Designing a minibinder against YjbR

The target is the YjbR protein from Sphingomonadales, or possibly one domain of it: MKDWAAVEAFALSLPDAATGTSWRQPAVTVGGKAFVSTGREVGSFHVRSTHEEKALLIETDPATFWQTAHYANWPGLLVRYGSADPDRVKAVIARAWWDAARRAQRERFGARP

The starting design is a 70-residue minibinder: SILAQIRLAAELRRIIEEFEASGRTARDYRRYARKLARVLRKFRRRNGNEQPSKEVRDLAEELMDAPVNN

Backbone model:
Amino acid sequence: MKDWAAVEAFALSLPDAATGTSWRQPAVTVGGKAFVSTGREVGSFHVRSTHEEKALLIETDPATFWQTAHYANWPGLLVRYGSADPDRVKAVIARAWWDAARRAQRERFGARP
Amino acid sequence: SILAQIRLAAELRRIIEEFEASGRTARDYRRYARKLARVLRKFRRRNGNEQPSKEVRDLAEELMDAPVNN
Repeated sequence: MKDWAAVEAFALSLPDAATGTSWRQPAVTVGGKAFVSTGREVGSFHVRSTHEEKALLIETDPATFWQTAHYANWPGLLVRYGSADPDRVKAVIARAWWDAARRAQRERFGARP
Repeated sequence: SILAQIRLAAELRRIIEEFEASGRTARDYRRYARKLARVLRKFRRRNGNEQPSKEVRDLAEELMDAPVNN
């Protein structure tokens, strides 16, 4: 994912995804819950992630996935643009969508991606 | 080093096997995901932040993709 436009385009391809805002930043939402957004960190975007999966992503690709100490207890992580493995980043975005989606949306979609 | 990466992959594989032998509940998933992350963090500290191999990254993805019982 080279920039926010690419992230947004992929996120909007997910079921019931819509543009929105999160903390006054551009975001993509499902059912009004943001699962990706821009942020203050130049060159990165925010993605919703569980604490356990955030840890795995950071430890296996710290050049792409990171967090600030301020947000360590936040269920989200930072993703640098221009990853060498964009398919992995897409999987992370899709998981974020699923985790933010309502039960009925999840059931229509199927298994967690 | 190559040998350290091979040992790391073997340890991660054992953790995934333990998860698959469990009830594979959401609680089990969180437990084994935390364990796997601790092993990865320890490896990086002891090996000068050496990047994990493709095999190691693929194993972490295998756990995240695993079916979880509700």

The site centers on a target helix where Ala55, Leu56, Leu57 and Thr60 lie among the acidic Glu52, Glu53 and Glu59, with Arg88 and Arg95 nearby. The binder meets it with helices 2 and 3. All structures here are predicted, and each outcome comes from comparing computed interfaces, with nothing measured. Every trial edits the best design so far, called the template.

Q: What does p.Tyr29Asn, in binder helix 2, do?

A: It scores below the template. Tyr29 lies against target Glu53 and hydrogen-bonds to it. Asparagine may be too short to do the same, but the variant cannot be placed reliably on the target.

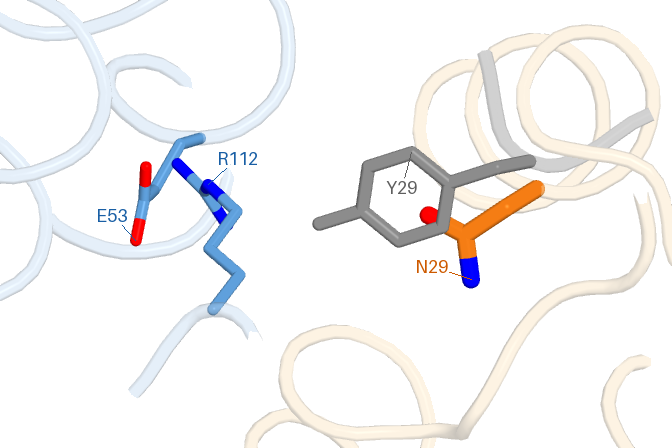
The edit p.Tyr29Asn, with the old side chain in gray, the new one in orange, and target Glu53 and Arg112 in blue. The close-ups each come from a single predicted structure, whose polar contacts are dashed; the text goes by what most predictions agree on, which may be fewer bonds.

Q: How do p.Arg30Asn and p.Arg41Asn, both in helix 2, fare together?

A: The pair is computed to be strongly unfavorable. In the template, Arg30 touches target Glu52 and Arg41 forms a salt bridge with target Glu59. The variant has no dependable pose. Removing positive charge opposite an acidic helix is a plausible cause, though neither edit can be singled out.

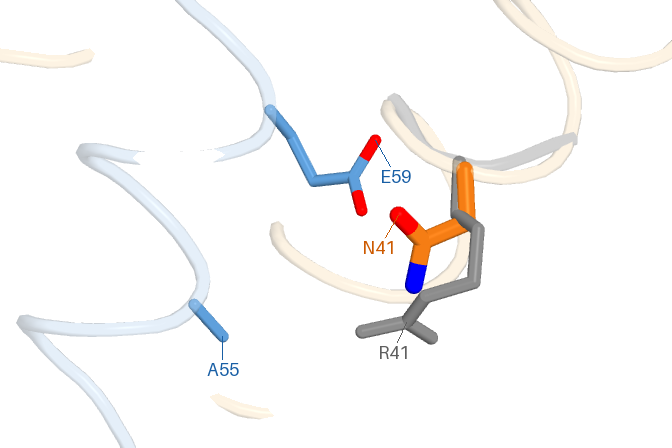
The edit p.Arg41Asn, laid onto the earlier design's pose, with target Ala55 and Glu59.

Q: What about p.Tyr29Phe, which keeps the ring and drops the hydroxyl?

A: This edit is computed to be unfavorable. Its placement is uncertain, but phenylalanine's side chain cannot hydrogen-bond to target Glu53, which suggests that the ring alone is insufficient.

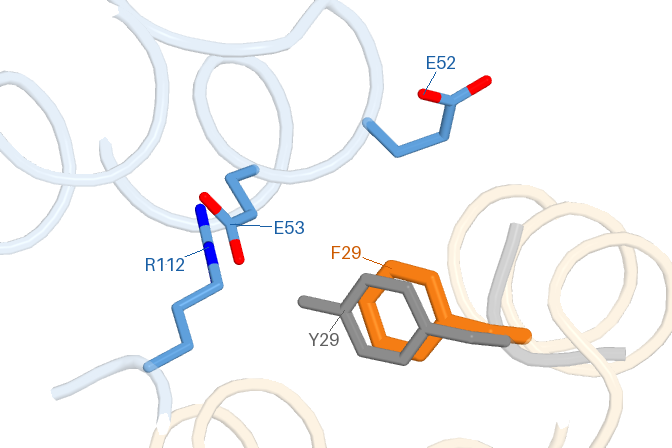
The edit p.Tyr29Phe beside target Glu52, Glu53 and Arg112.

Q: What follows from p.Leu36Ala in helix 2 with p.Asp65His in helix 3?

A: The variant scores far above the template and replaces it. Leu36 rests on target Leu56, which Ala36 only grazes. Position 65 trades a salt bridge with target Arg95 for packing against target Pro113, while binder Met64 gains contact with target Arg95 and a backbone hydrogen bond to target Arg112. The smaller residue may let the helices settle differently, or histidine may suit the target's loop; the credit belongs to the pair.

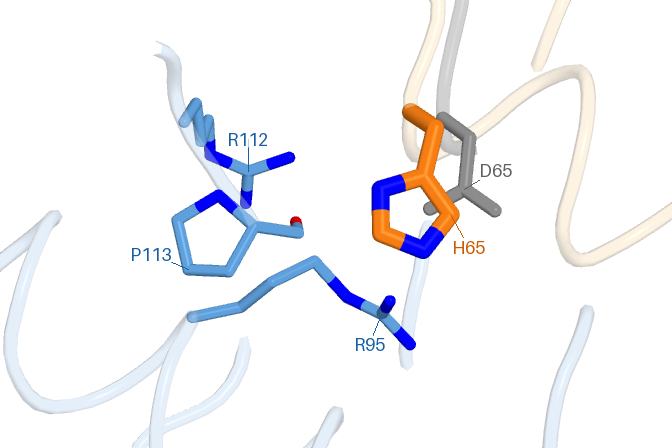
The edit p.Asp65His with target Arg95, Arg112 and Pro113.

Q: How does p.Pro52Leu, in the loop before helix 3, compare?

A: It scores below the new template. Either residue touches target Thr60, but binder Tyr29 loses target Glu53 and binder Arg57 leaves Thr60, although binder His65 gains a hydrogen bond to target Arg95. Proline's rigidity may help position the flanking helices.

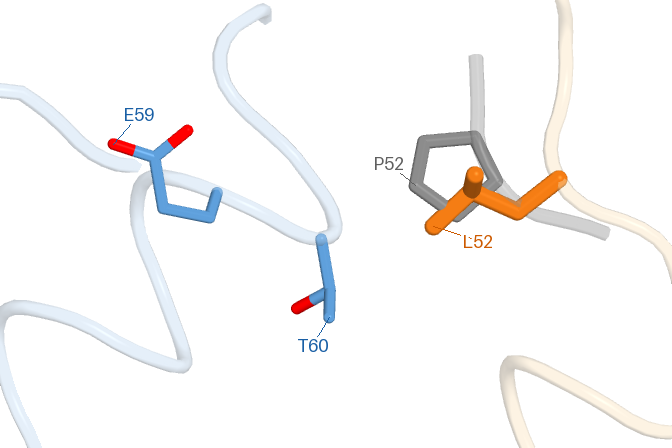
The edit p.Pro52Leu near target Glu59 and Thr60.

Q: What is the effect of p.Ala33Val in helix 2?

A: It is computed to be favorable and joins the template. Alanine touches only target Glu52, whereas valine also reaches Glu53 and Leu56. Binder Ala36 and Ala37 now rest on that leucine too, and binder Arg57 meets target Asp61. The added methyl groups appear to fill spare room beside the hydrophobic patch.

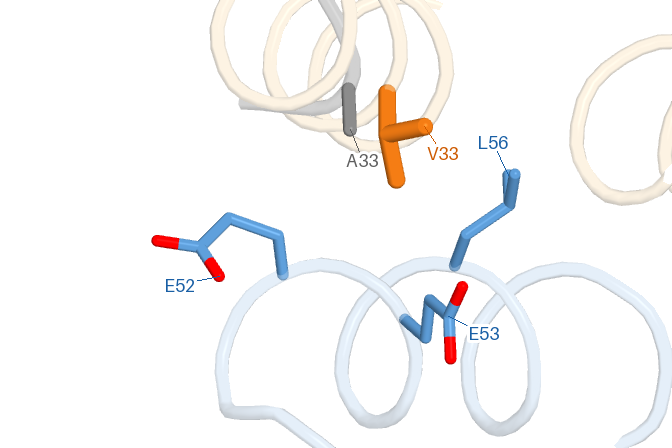
The edit p.Ala33Val with target Glu52, Glu53 and Leu56.

Q: What happens with p.Leu40Asn and p.Arg44Trp, further along helix 2?

A: The pair scores about level with the template, which stays. Asn40 only brushes target Leu56, Glu59 and Thr60, where leucine packs. Trp44 exchanges arginine's salt bridge with Glu59 for a hydrogen bond to that residue's backbone. New contacts may compensate: binder Arg57 pairs with target Asp85, and binder Ala60 meets target Thr60.

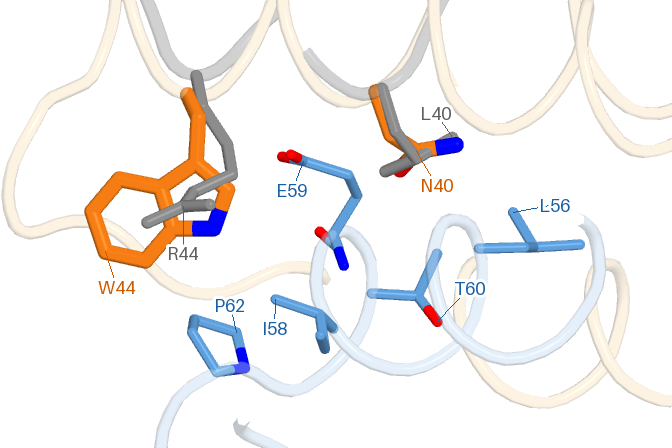
The edits p.Leu40Asn and p.Arg44Trp with target Leu56, Glu59, Thr60 and Pro62.

Q: Where does p.Met64Leu, in helix 3, land?

A: It is computed to be roughly neutral, so methionine remains. Leucine keeps the packing on target Glu53, Leu56, Leu57 and Arg95 and the backbone hydrogen bond to Arg112. A hydrophobic side chain of similar bulk seems to serve equally well.

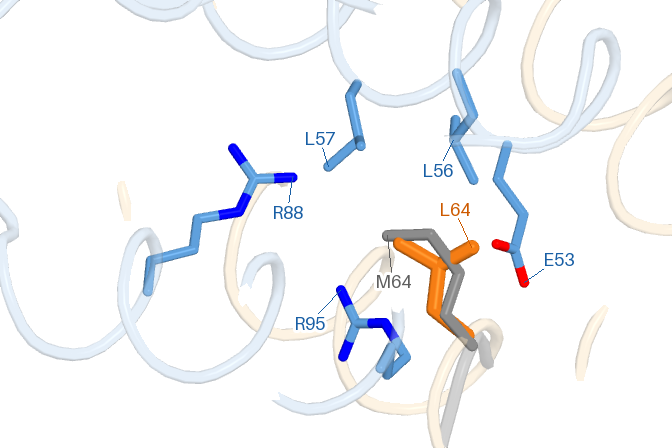
The edit p.Met64Leu among target Glu53, Leu56, Leu57 and Arg95.

Q: What comes of p.Ala10Arg in helix 1 together with p.Tyr29Arg?

A: The result scores far below the template. Position 10 has no lasting contact with the target in either form. Arg29 gives up tyrosine's hydrogen bond to target Glu53 and brings positive charge near target Arg112. Repulsion is a likely contributor, though an effect of Arg10 on the binder's fold cannot be excluded.

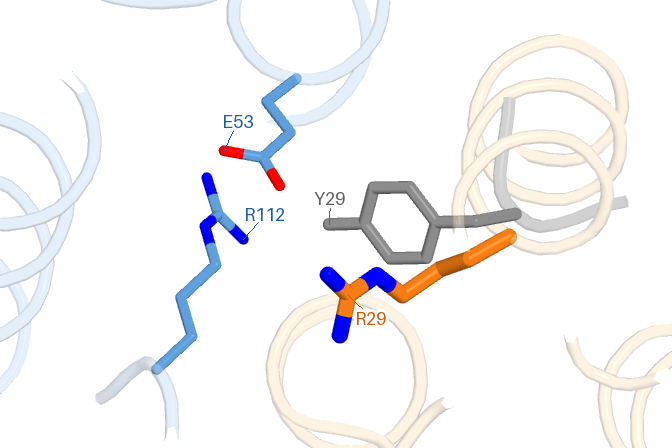
The edit p.Tyr29Arg with target Glu53 and Arg112.

Q: How does the design respond to p.Ala60Leu in helix 3?

A: The edit is computed to be strongly unfavorable. Leucine keeps alanine's contact with target Leu56 and adds target Thr60, but binder Ala36 and Ala37 lose Leu56, and Ala37 also leaves target Ala55. The extra bulk probably props helix 2 away from the target.

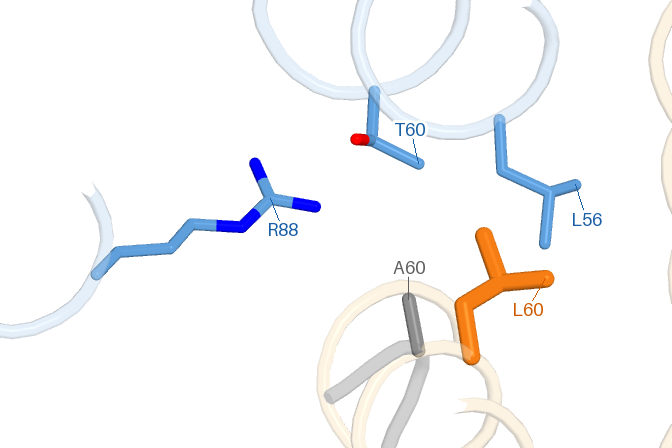
The edit p.Ala60Leu with target Leu56, Thr60 and Arg88.

Q: What if p.Leu40His is combined with p.Pro52Leu?

A: Together they score below the template. His40 retains target Leu56 and Thr60 but loses Glu59. Binder Leu52 still touches Thr60, while binder Arg57 parts from target Thr60 and Asp61. Since p.Pro52Leu alone is unfavorable on an earlier template, histidine's share is unclear.

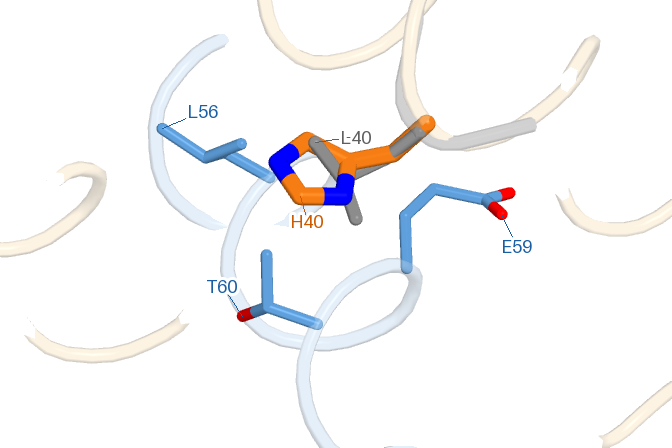
The edit p.Leu40His beside target Leu56, Glu59 and Thr60.

Q: What does p.Glu61Ile do in helix 3?

A: It is computed to be unfavorable. Glutamate forms salt bridges with target Arg88 and Arg95. Isoleucine still leans on Arg88 but has no charge to offer, which probably explains the result.

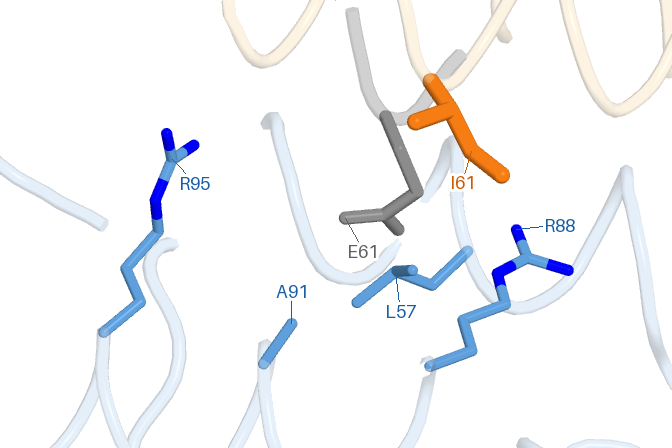
The edit p.Glu61Ile with target Leu57, Arg88, Ala91 and Arg95.

Q: How do p.Arg34His in helix 2 and p.Met64Val compare with the template?

A: They score far below it. His34 lacks arginine's salt bridge to target Glu52 and hardly reaches that residue. Val64 keeps target Glu53 and Leu56 but loses Leu57, Arg95 and the backbone bond to Arg112. Binder Tyr29 also lets go of Glu53. Both replacements may be too short, but their effects cannot be separated.

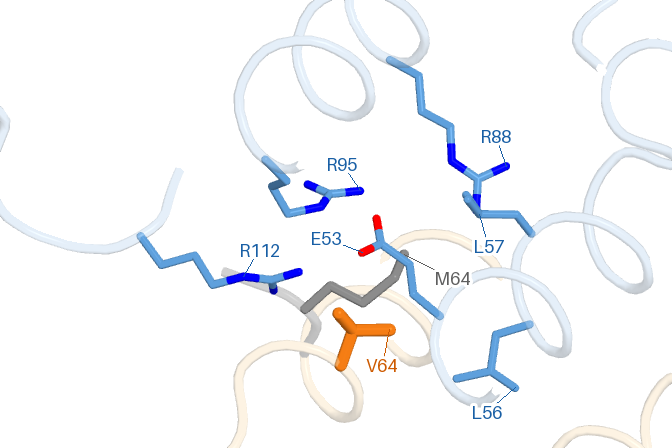
The edit p.Met64Val among target Glu53, Leu56, Leu57, Arg95 and Arg112.

Q: What about p.Ala37Met in helix 2?

A: This variant scores below the template. Methionine adds target Glu59 to alanine's contacts with Ala55 and Leu56, yet binder Val33 and Ala36 both come off Leu56. As at binder position 60, a larger side chain seems to gain contact at its neighbors' expense.

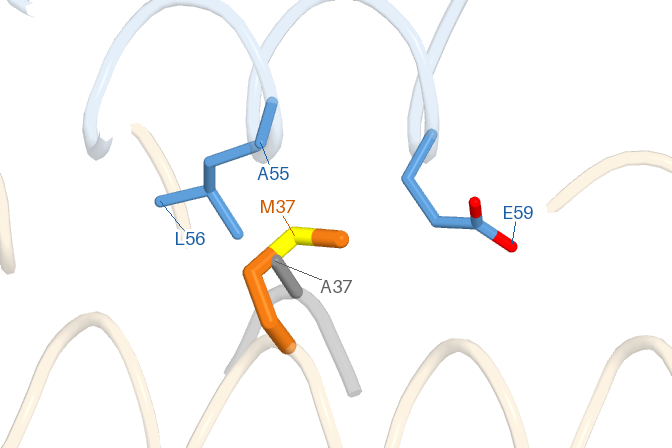
The edit p.Ala37Met with target Ala55, Leu56 and Glu59.

Q: What results from p.Ala36Ile with the loop edit p.Gln51Tyr?

A: The combination is computed to be unfavorable. Gln51 only skims target Asp61, whereas tyrosine hydrogen-bonds to it and also lies against target Pro62 and Ala63. Ile36 still touches target Leu56. However, binder Val33, Leu40 and Arg44 lose packing on target Glu53, Thr60 and Glu59, respectively. Either larger residue could be shifting helix 2.

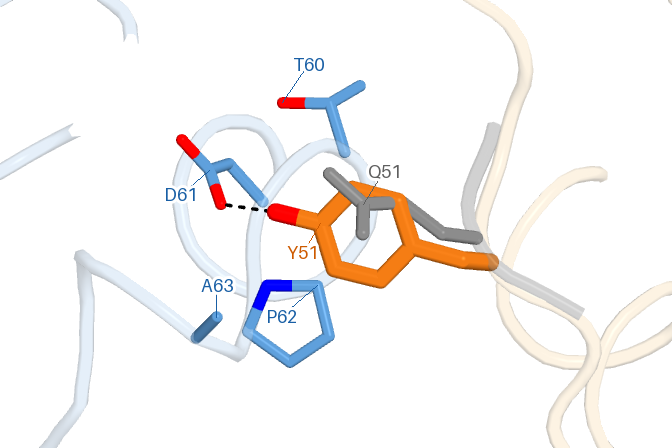
The edit p.Gln51Tyr near target Thr60, Asp61, Pro62 and Ala63.

Q: How does p.Glu61Leu fare?

A: Leucine scores below the template's glutamate. Like isoleucine, it touches target Arg88 but forfeits the salt bridges to Arg88 and Arg95. The agreement suggests that the missing charge matters more than side-chain shape.

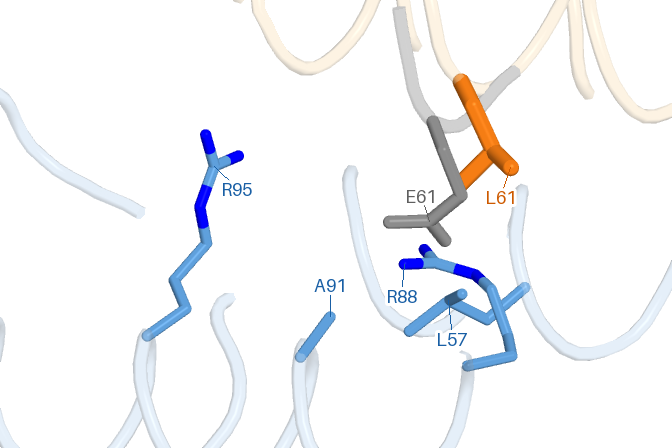
The edit p.Glu61Leu with target Leu57, Arg88, Ala91 and Arg95.

The best design carries p.Ala33Val, p.Leu36Ala and p.Asp65His, scores far above the start, and has a confidently predicted interface: SILAQIRLAAELRRIIEEFEASGRTARDYRRYVRKAARVLRKFRRRNGNEQPSKEVRDLAEELMHAPVNN

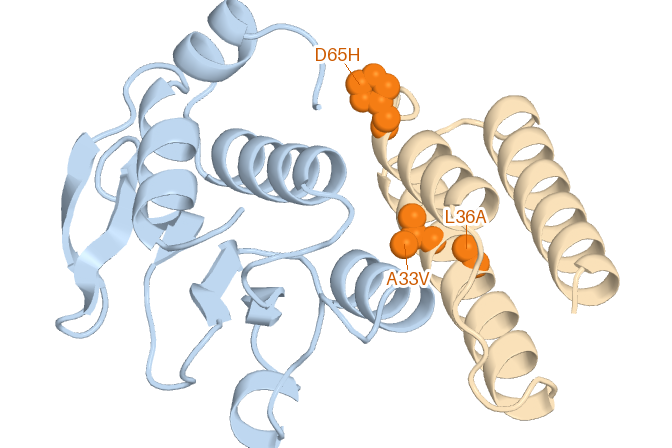
The whole final complex, with the target pale blue, the binder pale orange, and side chains that differ from the start as orange spheres.

The predictions favor a binder that fits closely around target Leu56, using valine at 33, alanine at 36, 37 and 60, and methionine or leucine at 64. Ala36 is supported as a pair with His65, which meets the target's loop at Arg112 and Pro113. Binder Leu40 also covers the central patch, though it can be exchanged together with Arg44 at little computed cost.

Around this center, the predictions favor binder Tyr29 for its hydrogen bond to target Glu53, binder Glu61 facing target Arg88 and Arg95, and proline at binder position 52. Arginines at binder positions 30, 34 and 41 appear to suit the acidic helix, on evidence from paired edits only. The changes to avoid are extra bulk at binder positions 37 and 60, loss of the acid at 61 and, less certainly, a short side chain at 64 or positive charge at 29.